Biochemist: The target is an ant protein containing a CCZ1/INTU/HSP4 first Longin domain: MTSKFEISLEHFYIFNGTYAKKEGEAKKKILYYYPEKDLDVQIKNIGLSEAIIKFTESFNPGQPCDYCHTHKTRQIYYQPEPNFWMVMVCL

The starting binder is a nanobody, numbered sequentially along its chain: QVQLQESGGGLVQAGGSLRLSCAASGSIEDFIAWTWYRQAPGKQREWVATMFDNGKTFYASSVEGRFTLSRDNAKNTVYLQMNSLKPEDTAVYYCNLFTPSGFYWGQGTQVTVSS

Predicted starting complex, target first:
Amino acid sequence: MTSKFEISLEHFYIFNGTYAKKEGEAKKKILYYYPEKDLDVQIKNIGLSEAIIKFTESFNPGQPCDYCHTHKTRQIYYQPEPNFWMVMVCL
Amino acid sequence: QVQLQESGGGLVQAGGSLRLSCAASGSIEDFIAWTWYRQAPGKQREWVATMFDNGKTFYASSVEGRFTLSRDNAKNTVYLQMNSLKPEDTAVYYCNLFTPSGFYWGQGTQVTVSS
């Protein structure tokens, strides 16, 4: 029997920060982005996620960020390989 | 609702090949990704490979180079071609469909690799 785990997805994206080697190459970091949005929106959201990852790492060195709550959303962070990040933002 | 059916599992000698299928039927909304997971007895479920709706694929390092994802959109089916199989690939393989409203899971198909 097929089972379902329900969510209410706001956005989901995959990025690798090492793909942007120079200033102005932020588009290269983006491997996947859902739903489609203007590029500047994508770069802004991914940049926010990078800041969150870096901030949480400074408090817990060696322990990757995996979950973040805000007033409006729940954010799940997953690093399947070094430098690759998947972020799922749900209501 | 969506129904997922895995098939193609079985018993195979080390070094052999199998092709798993995951067929989706029912009312399918736009999907984000198809994923294969596997779980060996007494172990945690392990990610194997993912194909996104734009065709991009990603593989766990333990299977990269040996396993290949493909799909047939007309049949709403994803395939996992497993080559150069090893005893440590022995597990129940589960198909997962990621959609904006949730994740769907199949019942699994057993793969057993003998030495």
């Amino acid at each position: 029997m097929t089972s379902k785990f329900e969510i209410s997805l706001e956005h989901f994206y995959i990025f690798n920060g090492t793909y942007a080697k120079k200033e102005g190459e932020a588009k290269k970091k983006i491997l996947y982005y859902y739903p489609e949005k203007d590029l500047d929106v994508q770069i802004k959201n991914i940049g926010l996620s990078e800041a969150i990852i870096k901030f949480t790492e400074s408090f817990n060195p060696g322990q990757p960020c995996d979950y973040c709550h805000t007033h409006k959303t729940r954010q799940i962070y997953y690093q399947p390989e070094p430098n690759f990040w998947m972020v799922m933002v749900c209501l | 609702q969506v129904q997922l059916q895995e098939s193609g599992g079985g018993l195979v000698q080390a070094g052999g090949s199998l092709r798993l299928s995951c067929a989706a039927s029912g009312s399918i909304e736009d999907f984000i990704a198809w994923t294969w997971y596997r779980q060996a007895p007494g172990k945690q479920r392990e990610w194997v490979a993912t194909m996104f709706d734009n065709g991009k694929t990603f593989y766990a390092s333990s299977v990269e180079g040996r396993f290949t994802l493909s799909r047939d959109n007309a049949k709403n089916t994803v395939y996992l071609q497993m080559n150069s199989l090893k005893p440590e690939d022995t597990a129940v393989y589960y198909c997962n469909l990621f959609t904006p409203s949730g994740f769907y899971w199949g019942q699994g198909t057993q793969v057993t690799v003998s030495s």

Where does it sit?

Structural biologist: The binder's CDR3 and the following framework pair like a β-strand with target Ser3, Phe5, Ile7 and Leu9. CDR3 side chains cover hydrophobic target residues including Phe12 and Met88, while CDR1 and CDR2 gather around target Tyr32. All structures and effects here come from computational predictions assessed at the interface, not from measurements.

Biochemist: What happens with Gly102→Ala and Tyr104→Gly in CDR3?

Structural biologist: The variant ranks far lower, with no reliable pose. Binder Gly102 only grazes the target, but Tyr104 lies against target Thr2 and Lys4 and hydrogen-bonds to the lysine. Losing that ring and loosening the backbone are plausible costs.

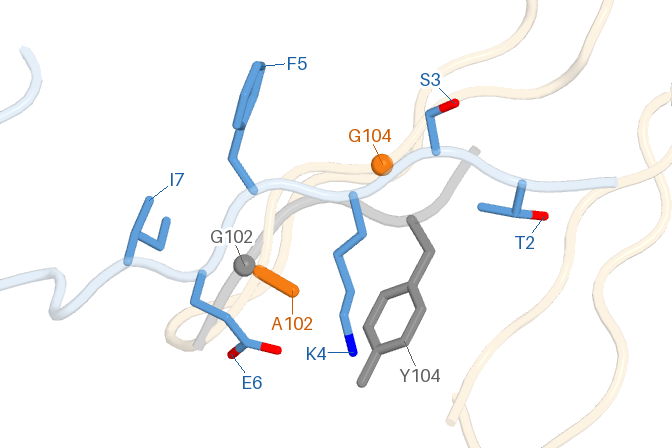
Tyr104→Gly and Gly102→Ala beside target Thr2 through Ile7, with old side chains gray, new ones orange and target residues blue. Only one of the repeated predictions is pictured each time, with dashes for its possible hydrogen bonds; only those that persist from model to model count as bonds in the text.

Biochemist: And Asp53→Tyr in CDR2 with Ser101→Thr in CDR3?

Structural biologist: Predicted binding is much weaker, and the placement is uncertain. In the baseline, binder Asp53 hydrogen-bonds to target Tyr32, and Ser101 to target Lys4. A bulky ring may crowd the first contact, though either mutation could be responsible.

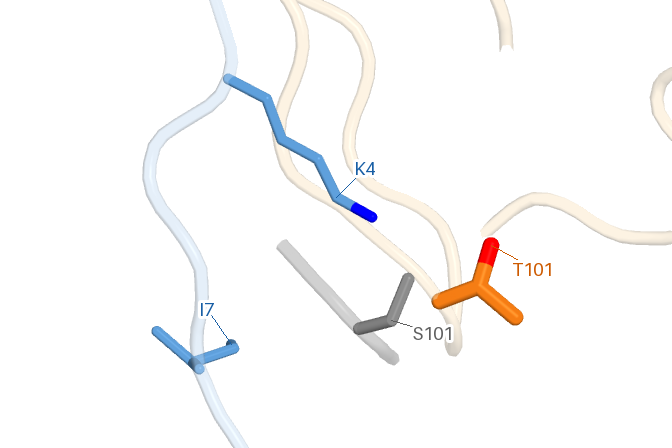
Ser101→Thr, overlaid on the baseline pose, near target Lys4 and Ile7.

Biochemist: How about Pro100→Tyr with Phe103→Arg?

Structural biologist: That ranks much lower and yields no dependable pose. Both CDR3 residues make backbone hydrogen bonds to the target, with Pro100 also resting on target Tyr34 and Phe103 on target Phe5, Ile7 and Met88. Arginine's charge probably suits that oily surface poorly.

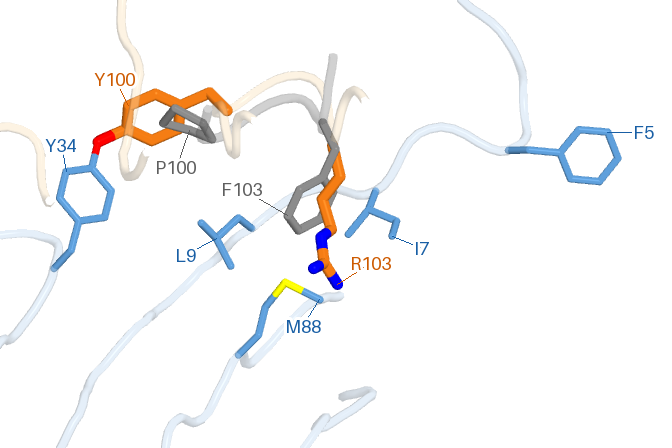
Pro100→Tyr and Phe103→Arg with target Phe5, Ile7, Leu9, Tyr34 and Met88.

Biochemist: What about Phe98→Leu and Thr99→Leu, also in CDR3?

Structural biologist: This variant is predicted to bind more weakly, its position unresolved. Binder Phe98 covers target Leu9, Phe12 and Met88, while Thr99 just brushes target Ile7. Leucine stays hydrophobic but may fill less space than the ring.

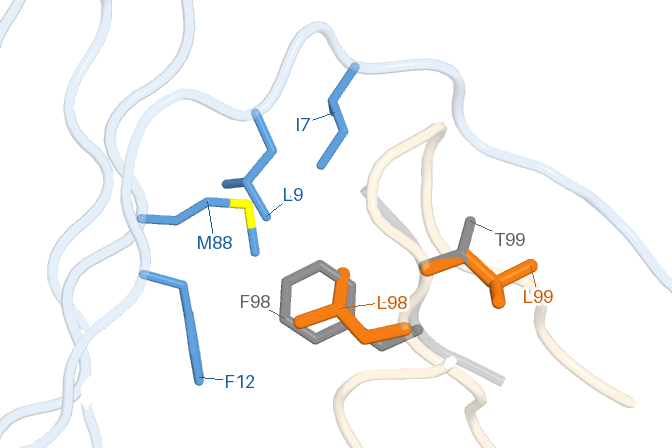
Phe98→Leu and Thr99→Leu with target Ile7, Leu9, Phe12 and Met88.

Biochemist: And Ile32→Leu in CDR1 with Ser101→Asn?

Structural biologist: It ranks lower, without a trustworthy pose. Binder Ile32 nestles against target Tyr32 and Tyr34, where leucine's different branching might fit less well. Replacing Ser101 also alters a hydrogen-bond partner of target Lys4, so the cause stays open.

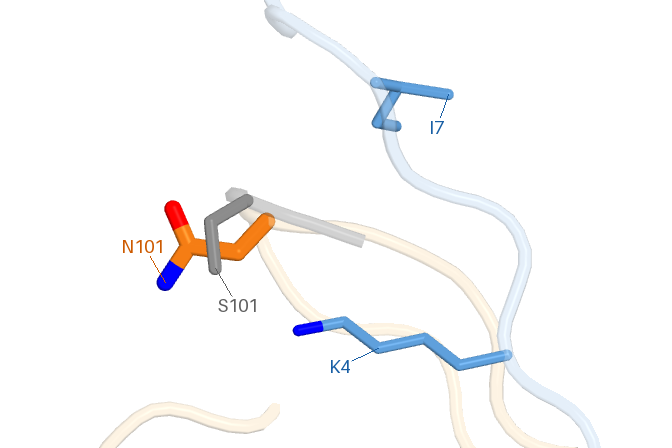
Ser101→Asn near target Lys4 and Ile7.

Biochemist: What does Asp53→Ser do alongside Gly102→Ala?

Structural biologist: The pair is predicted to bind more tightly and becomes the baseline. Binder Ser53 keeps the hydrogen bond to target Tyr32 without a charge, and Ala102 adds a methyl against target Lys4. Binder Ile32 gains target Leu9, although Ser101 loses its bond to target Lys4 and Phe103 its packing on target Phe5. Neither mutation earns sole credit, but alanine's tolerance here points toward Tyr104→Gly as the first variant's problem.

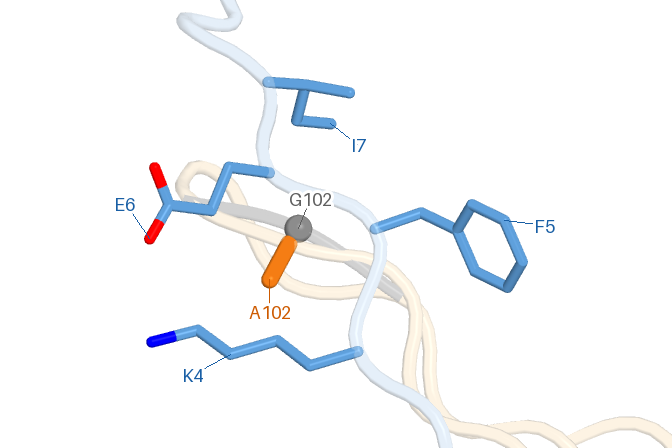
Gly102→Ala beside target Lys4, Phe5, Glu6 and Ile7.

Biochemist: From there, what about Phe31→Leu in CDR1 with Tyr104→Arg?

Structural biologist: The ranking falls steeply, and no clear pose emerges. Binder Phe31 only skims target Tyr32, whereas Tyr104 rests on target Thr2 and Lys4. Arginine would bring positive charge beside that lysine, possibly repelling it.

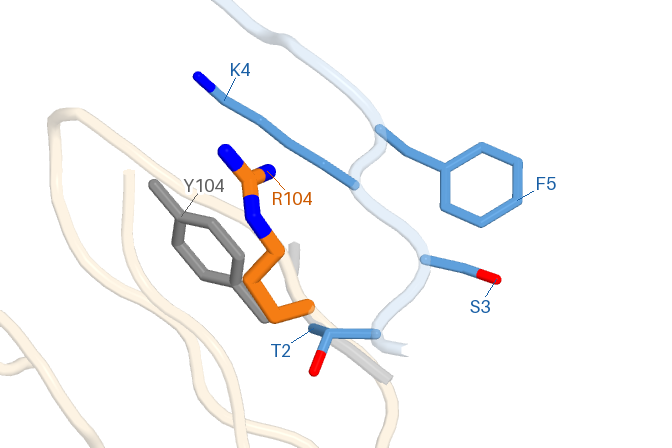
Tyr104→Arg, overlaid on the baseline pose, beside target Thr2 through Phe5.

Biochemist: And Ile32→Tyr with Phe103→Val?

Structural biologist: Much weaker binding is predicted, with the geometry in doubt. Binder Ile32 is surrounded by target Leu9, Phe12, Tyr32 and Tyr34, perhaps leaving little room for a ring. Valine at binder position 103 may be too short to cover target Ile7 and Met88.

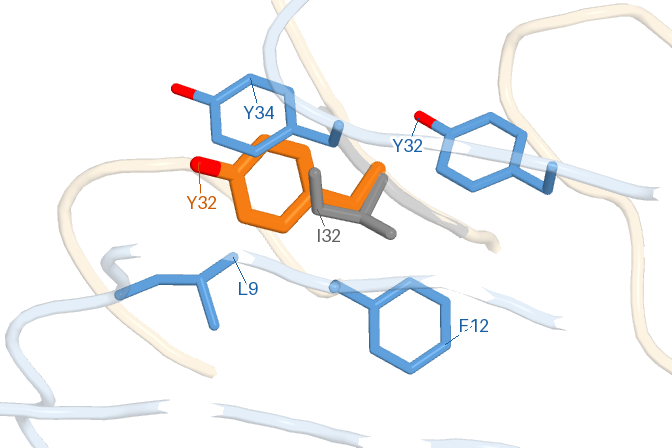
Ile32→Tyr, overlaid on the baseline pose, among target Leu9, Phe12, Tyr32 and Tyr34.

Biochemist: How does Phe103→Trp with Tyr104→Val fare?

Structural biologist: It ranks far below the baseline and cannot be placed reliably. Tryptophan may be too large for the spot by target Ile7 and Met88, while valine gives up the flat face against target Thr2 and Lys4.

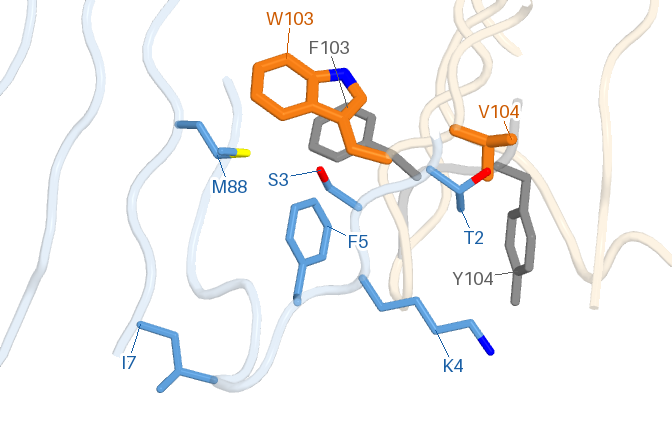
Phe103→Trp and Tyr104→Val with target Thr2, Lys4, Phe5, Ile7 and Met88.

Biochemist: What about Ser53→Gly with Ala102→Leu?

Structural biologist: These are predicted to weaken binding greatly, leaving the pose uncertain. Glycine removes the hydroxyl available to target Tyr32, and leucine could crowd target Lys4 where a methyl fits. Either might explain it.

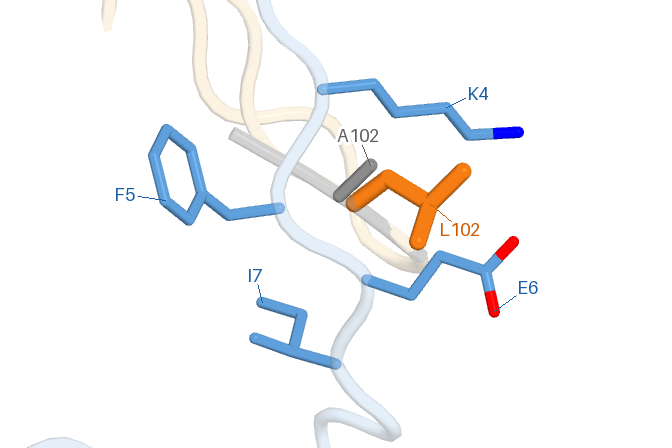
Ala102→Leu, overlaid on the baseline pose, beside target Lys4 through Ile7.

Biochemist: And Phe103→Met with Tyr104→Gln?

Structural biologist: The variant ranks much lower, with no convincing placement. Methionine is hydrophobic and glutamine can hydrogen-bond, but both are flexible. They probably cannot match the rigid rings against target Ile7 and Met88 or Thr2 and Lys4.

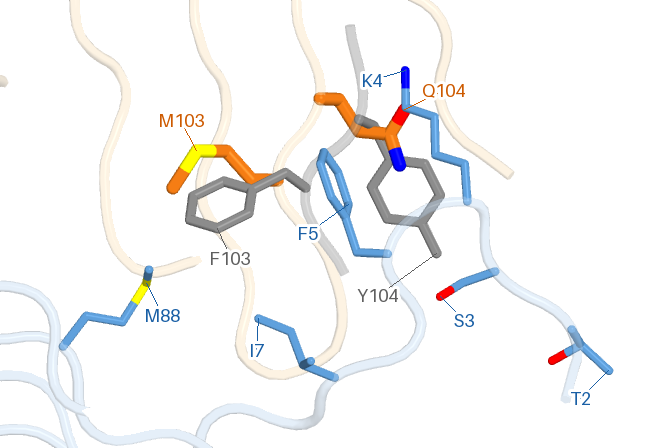
Phe103→Met and Tyr104→Gln with target Thr2, Lys4, Phe5, Ile7 and Met88.

Biochemist: What about Phe103→Asn with Tyr104→Gly?

Structural biologist: Predicted binding is far weaker, and the pose is unsettled. Asparagine would put a polar amide against hydrophobic target Ile7 and Met88, and glycine leaves no side chain for target Thr2 and Lys4.

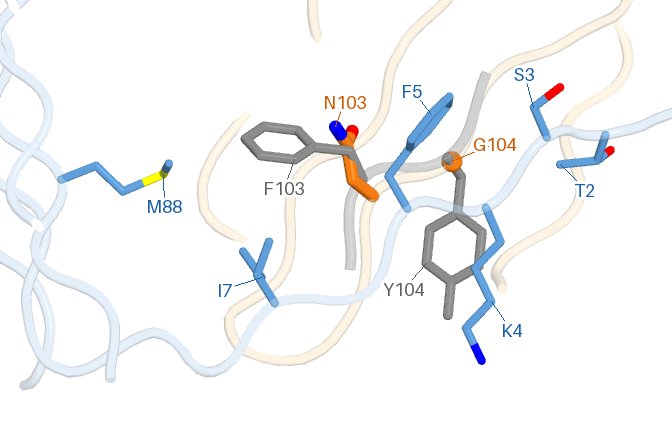
Phe103→Asn and Tyr104→Gly, overlaid on the baseline pose, with target Thr2, Lys4, Ile7 and Met88.

Biochemist: And swapping the rings, Phe103→Tyr and Tyr104→Phe?

Structural biologist: The swap ranks lower. Binder Phe104 retains the packing on target Thr2 and Lys4. Tyr103 keeps its backbone bond to target Phe5, but its ring now contacts that residue instead of Ile7 and Met88. This suggests the added hydroxyl is unwelcome in the hydrophobic patch, though the mutations are not separated.

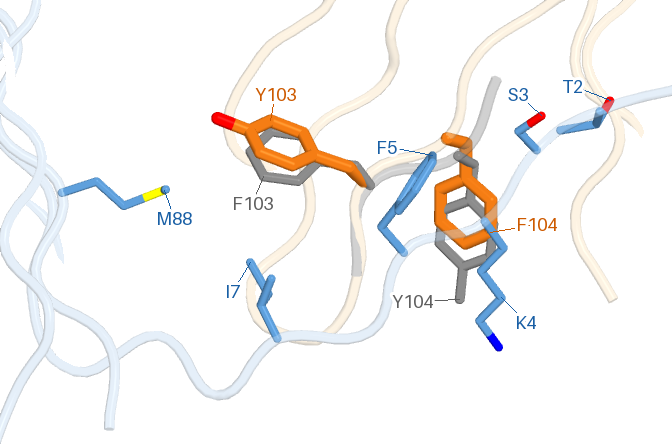
Phe103→Tyr and Tyr104→Phe with target Thr2, Lys4, Phe5, Ile7 and Met88.

Biochemist: What comes of Asp30→Lys in CDR1 with Ser101→Leu?

Structural biologist: Predicted binding is essentially unchanged, and the baseline stays. Binder residue 30 only brushes target Tyr34 with either charge. Leu101 preserves the hydrogen bond to target Ile7, which uses backbone atoms and so can accommodate a different side chain.

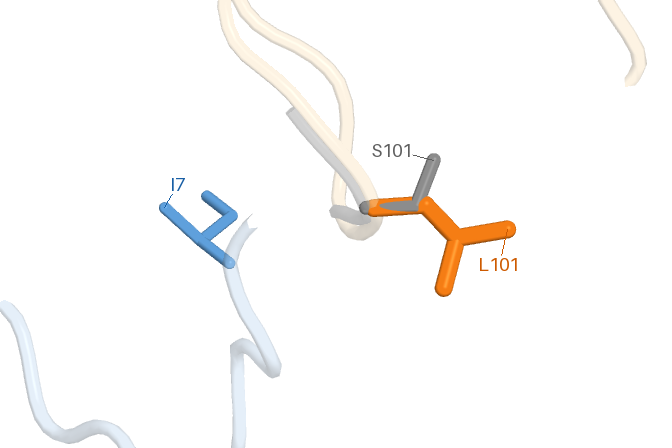
Ser101→Leu beside target Ile7.

Biochemist: And Phe98→Asp with Tyr104→Pro?

Structural biologist: That ranks far lower and gives no credible pose. Aspartate would bury a charge among target Ile7, Leu9, Phe12 and Met88. Proline removes the aromatic ring and could distort the binder's paired strand.

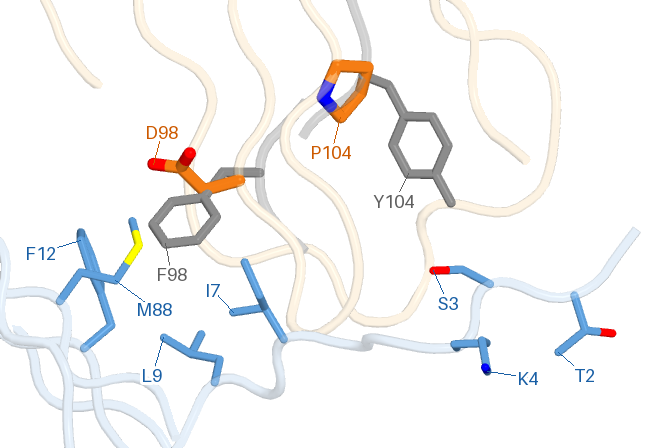
Phe98→Asp and Tyr104→Pro with target Thr2, Lys4, Ile7, Leu9, Phe12 and Met88.

Biochemist: How about Phe31→Trp with Phe52→Val in CDR2?

Structural biologist: This variant is predicted to bind much more tightly and becomes the baseline. Binder Trp31 makes no consistent target contact, and Val52 keeps target Tyr32 but gives up Phe12 and Ile14. The gains lie in the framework: binder Tyr37 meets target Tyr78, and Trp47 meets target Phe84 and Met86. The smaller valine may let that face settle closer, although an indirect effect of Trp31 remains possible.

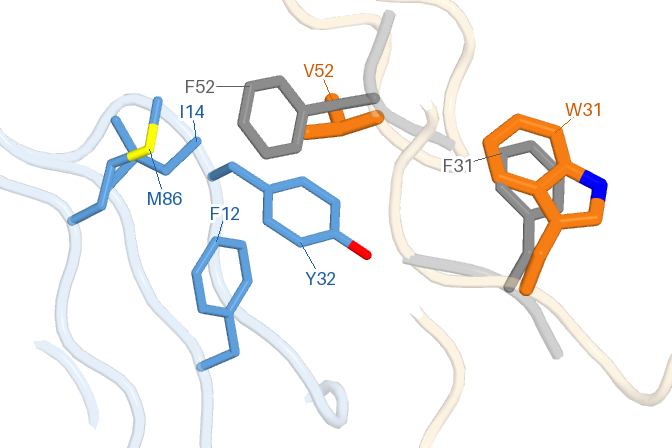
Phe52→Val and Phe31→Trp with target Phe12, Ile14, Tyr32 and Met86.

Biochemist: And Ile32→Val with Val52→Leu?

Structural biologist: The pair ranks much lower. Binder Val32, one carbon shorter, keeps target Phe12 and Tyr34 but loses Leu9 and Tyr32. Leu52 adds target Ile14 to its contact with target Tyr32, without rescuing the variant. An underfilled pocket at binder position 32 or excess bulk at 52 could explain this.

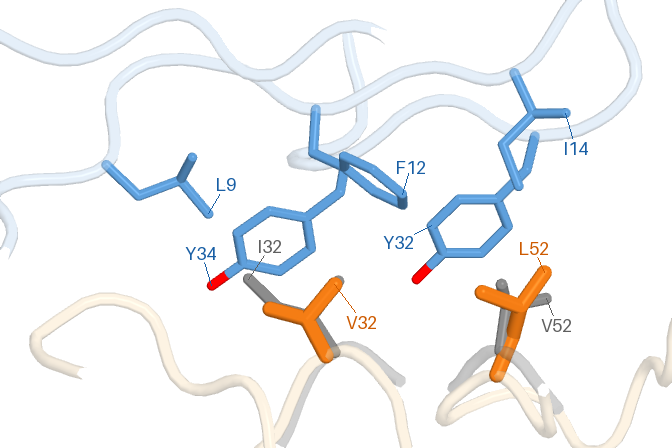
Ile32→Val and Val52→Leu with target Leu9, Phe12, Ile14, Tyr32 and Tyr34.

Biochemist: Which design comes out best?

Structural biologist: The one carrying Phe31→Trp, Phe52→Val, Asp53→Ser and Gly102→Ala, which ranks far above the start and has a confidently predicted interface: QVQLQESGGGLVQAGGSLRLSCAASGSIEDWIAWTWYRQAPGKQREWVATMVSNGKTFYASSVEGRFTLSRDNAKNTVYLQMNSLKPEDTAVYYCNLFTPSAFYWGQGTQVTVSS

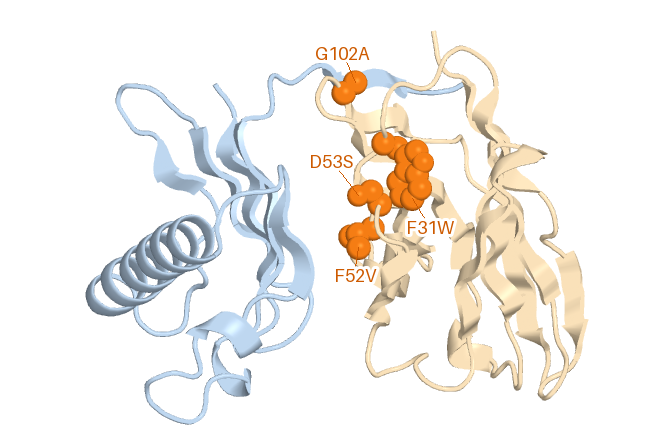
The whole final complex, with the target pale blue, the binder pale orange and side chains differing from the start as orange spheres.

Biochemist: So what does this target want from a binder?

Structural biologist: The predictions favor a strand paired with target Ser3 through Leu9, with binder Phe98 and Phe103 covering the hydrophobic patch around target Ile7 and Met88. Binder Tyr104 supplies a ring against target Thr2 and Lys4, Pro100 rests on target Tyr34, and Ile32 fits among target Leu9, Phe12, Tyr32 and Tyr34.

They also favor modest side chains elsewhere in the binder: alanine at 102, a hydrogen-bonding serine at 53 and valine at 52, with framework Tyr37 and Trp47 reaching the surface around target Tyr78 and Phe84. Binder positions 30 and 101 show some tolerance.

Since every variant pairs two mutations, individual preferences remain inferences. The predictions argue against polar or charged groups at binder positions 98 and 103, removing the ring at 104, reshaping Ile32, and adding bulk at 52, 53 or 102.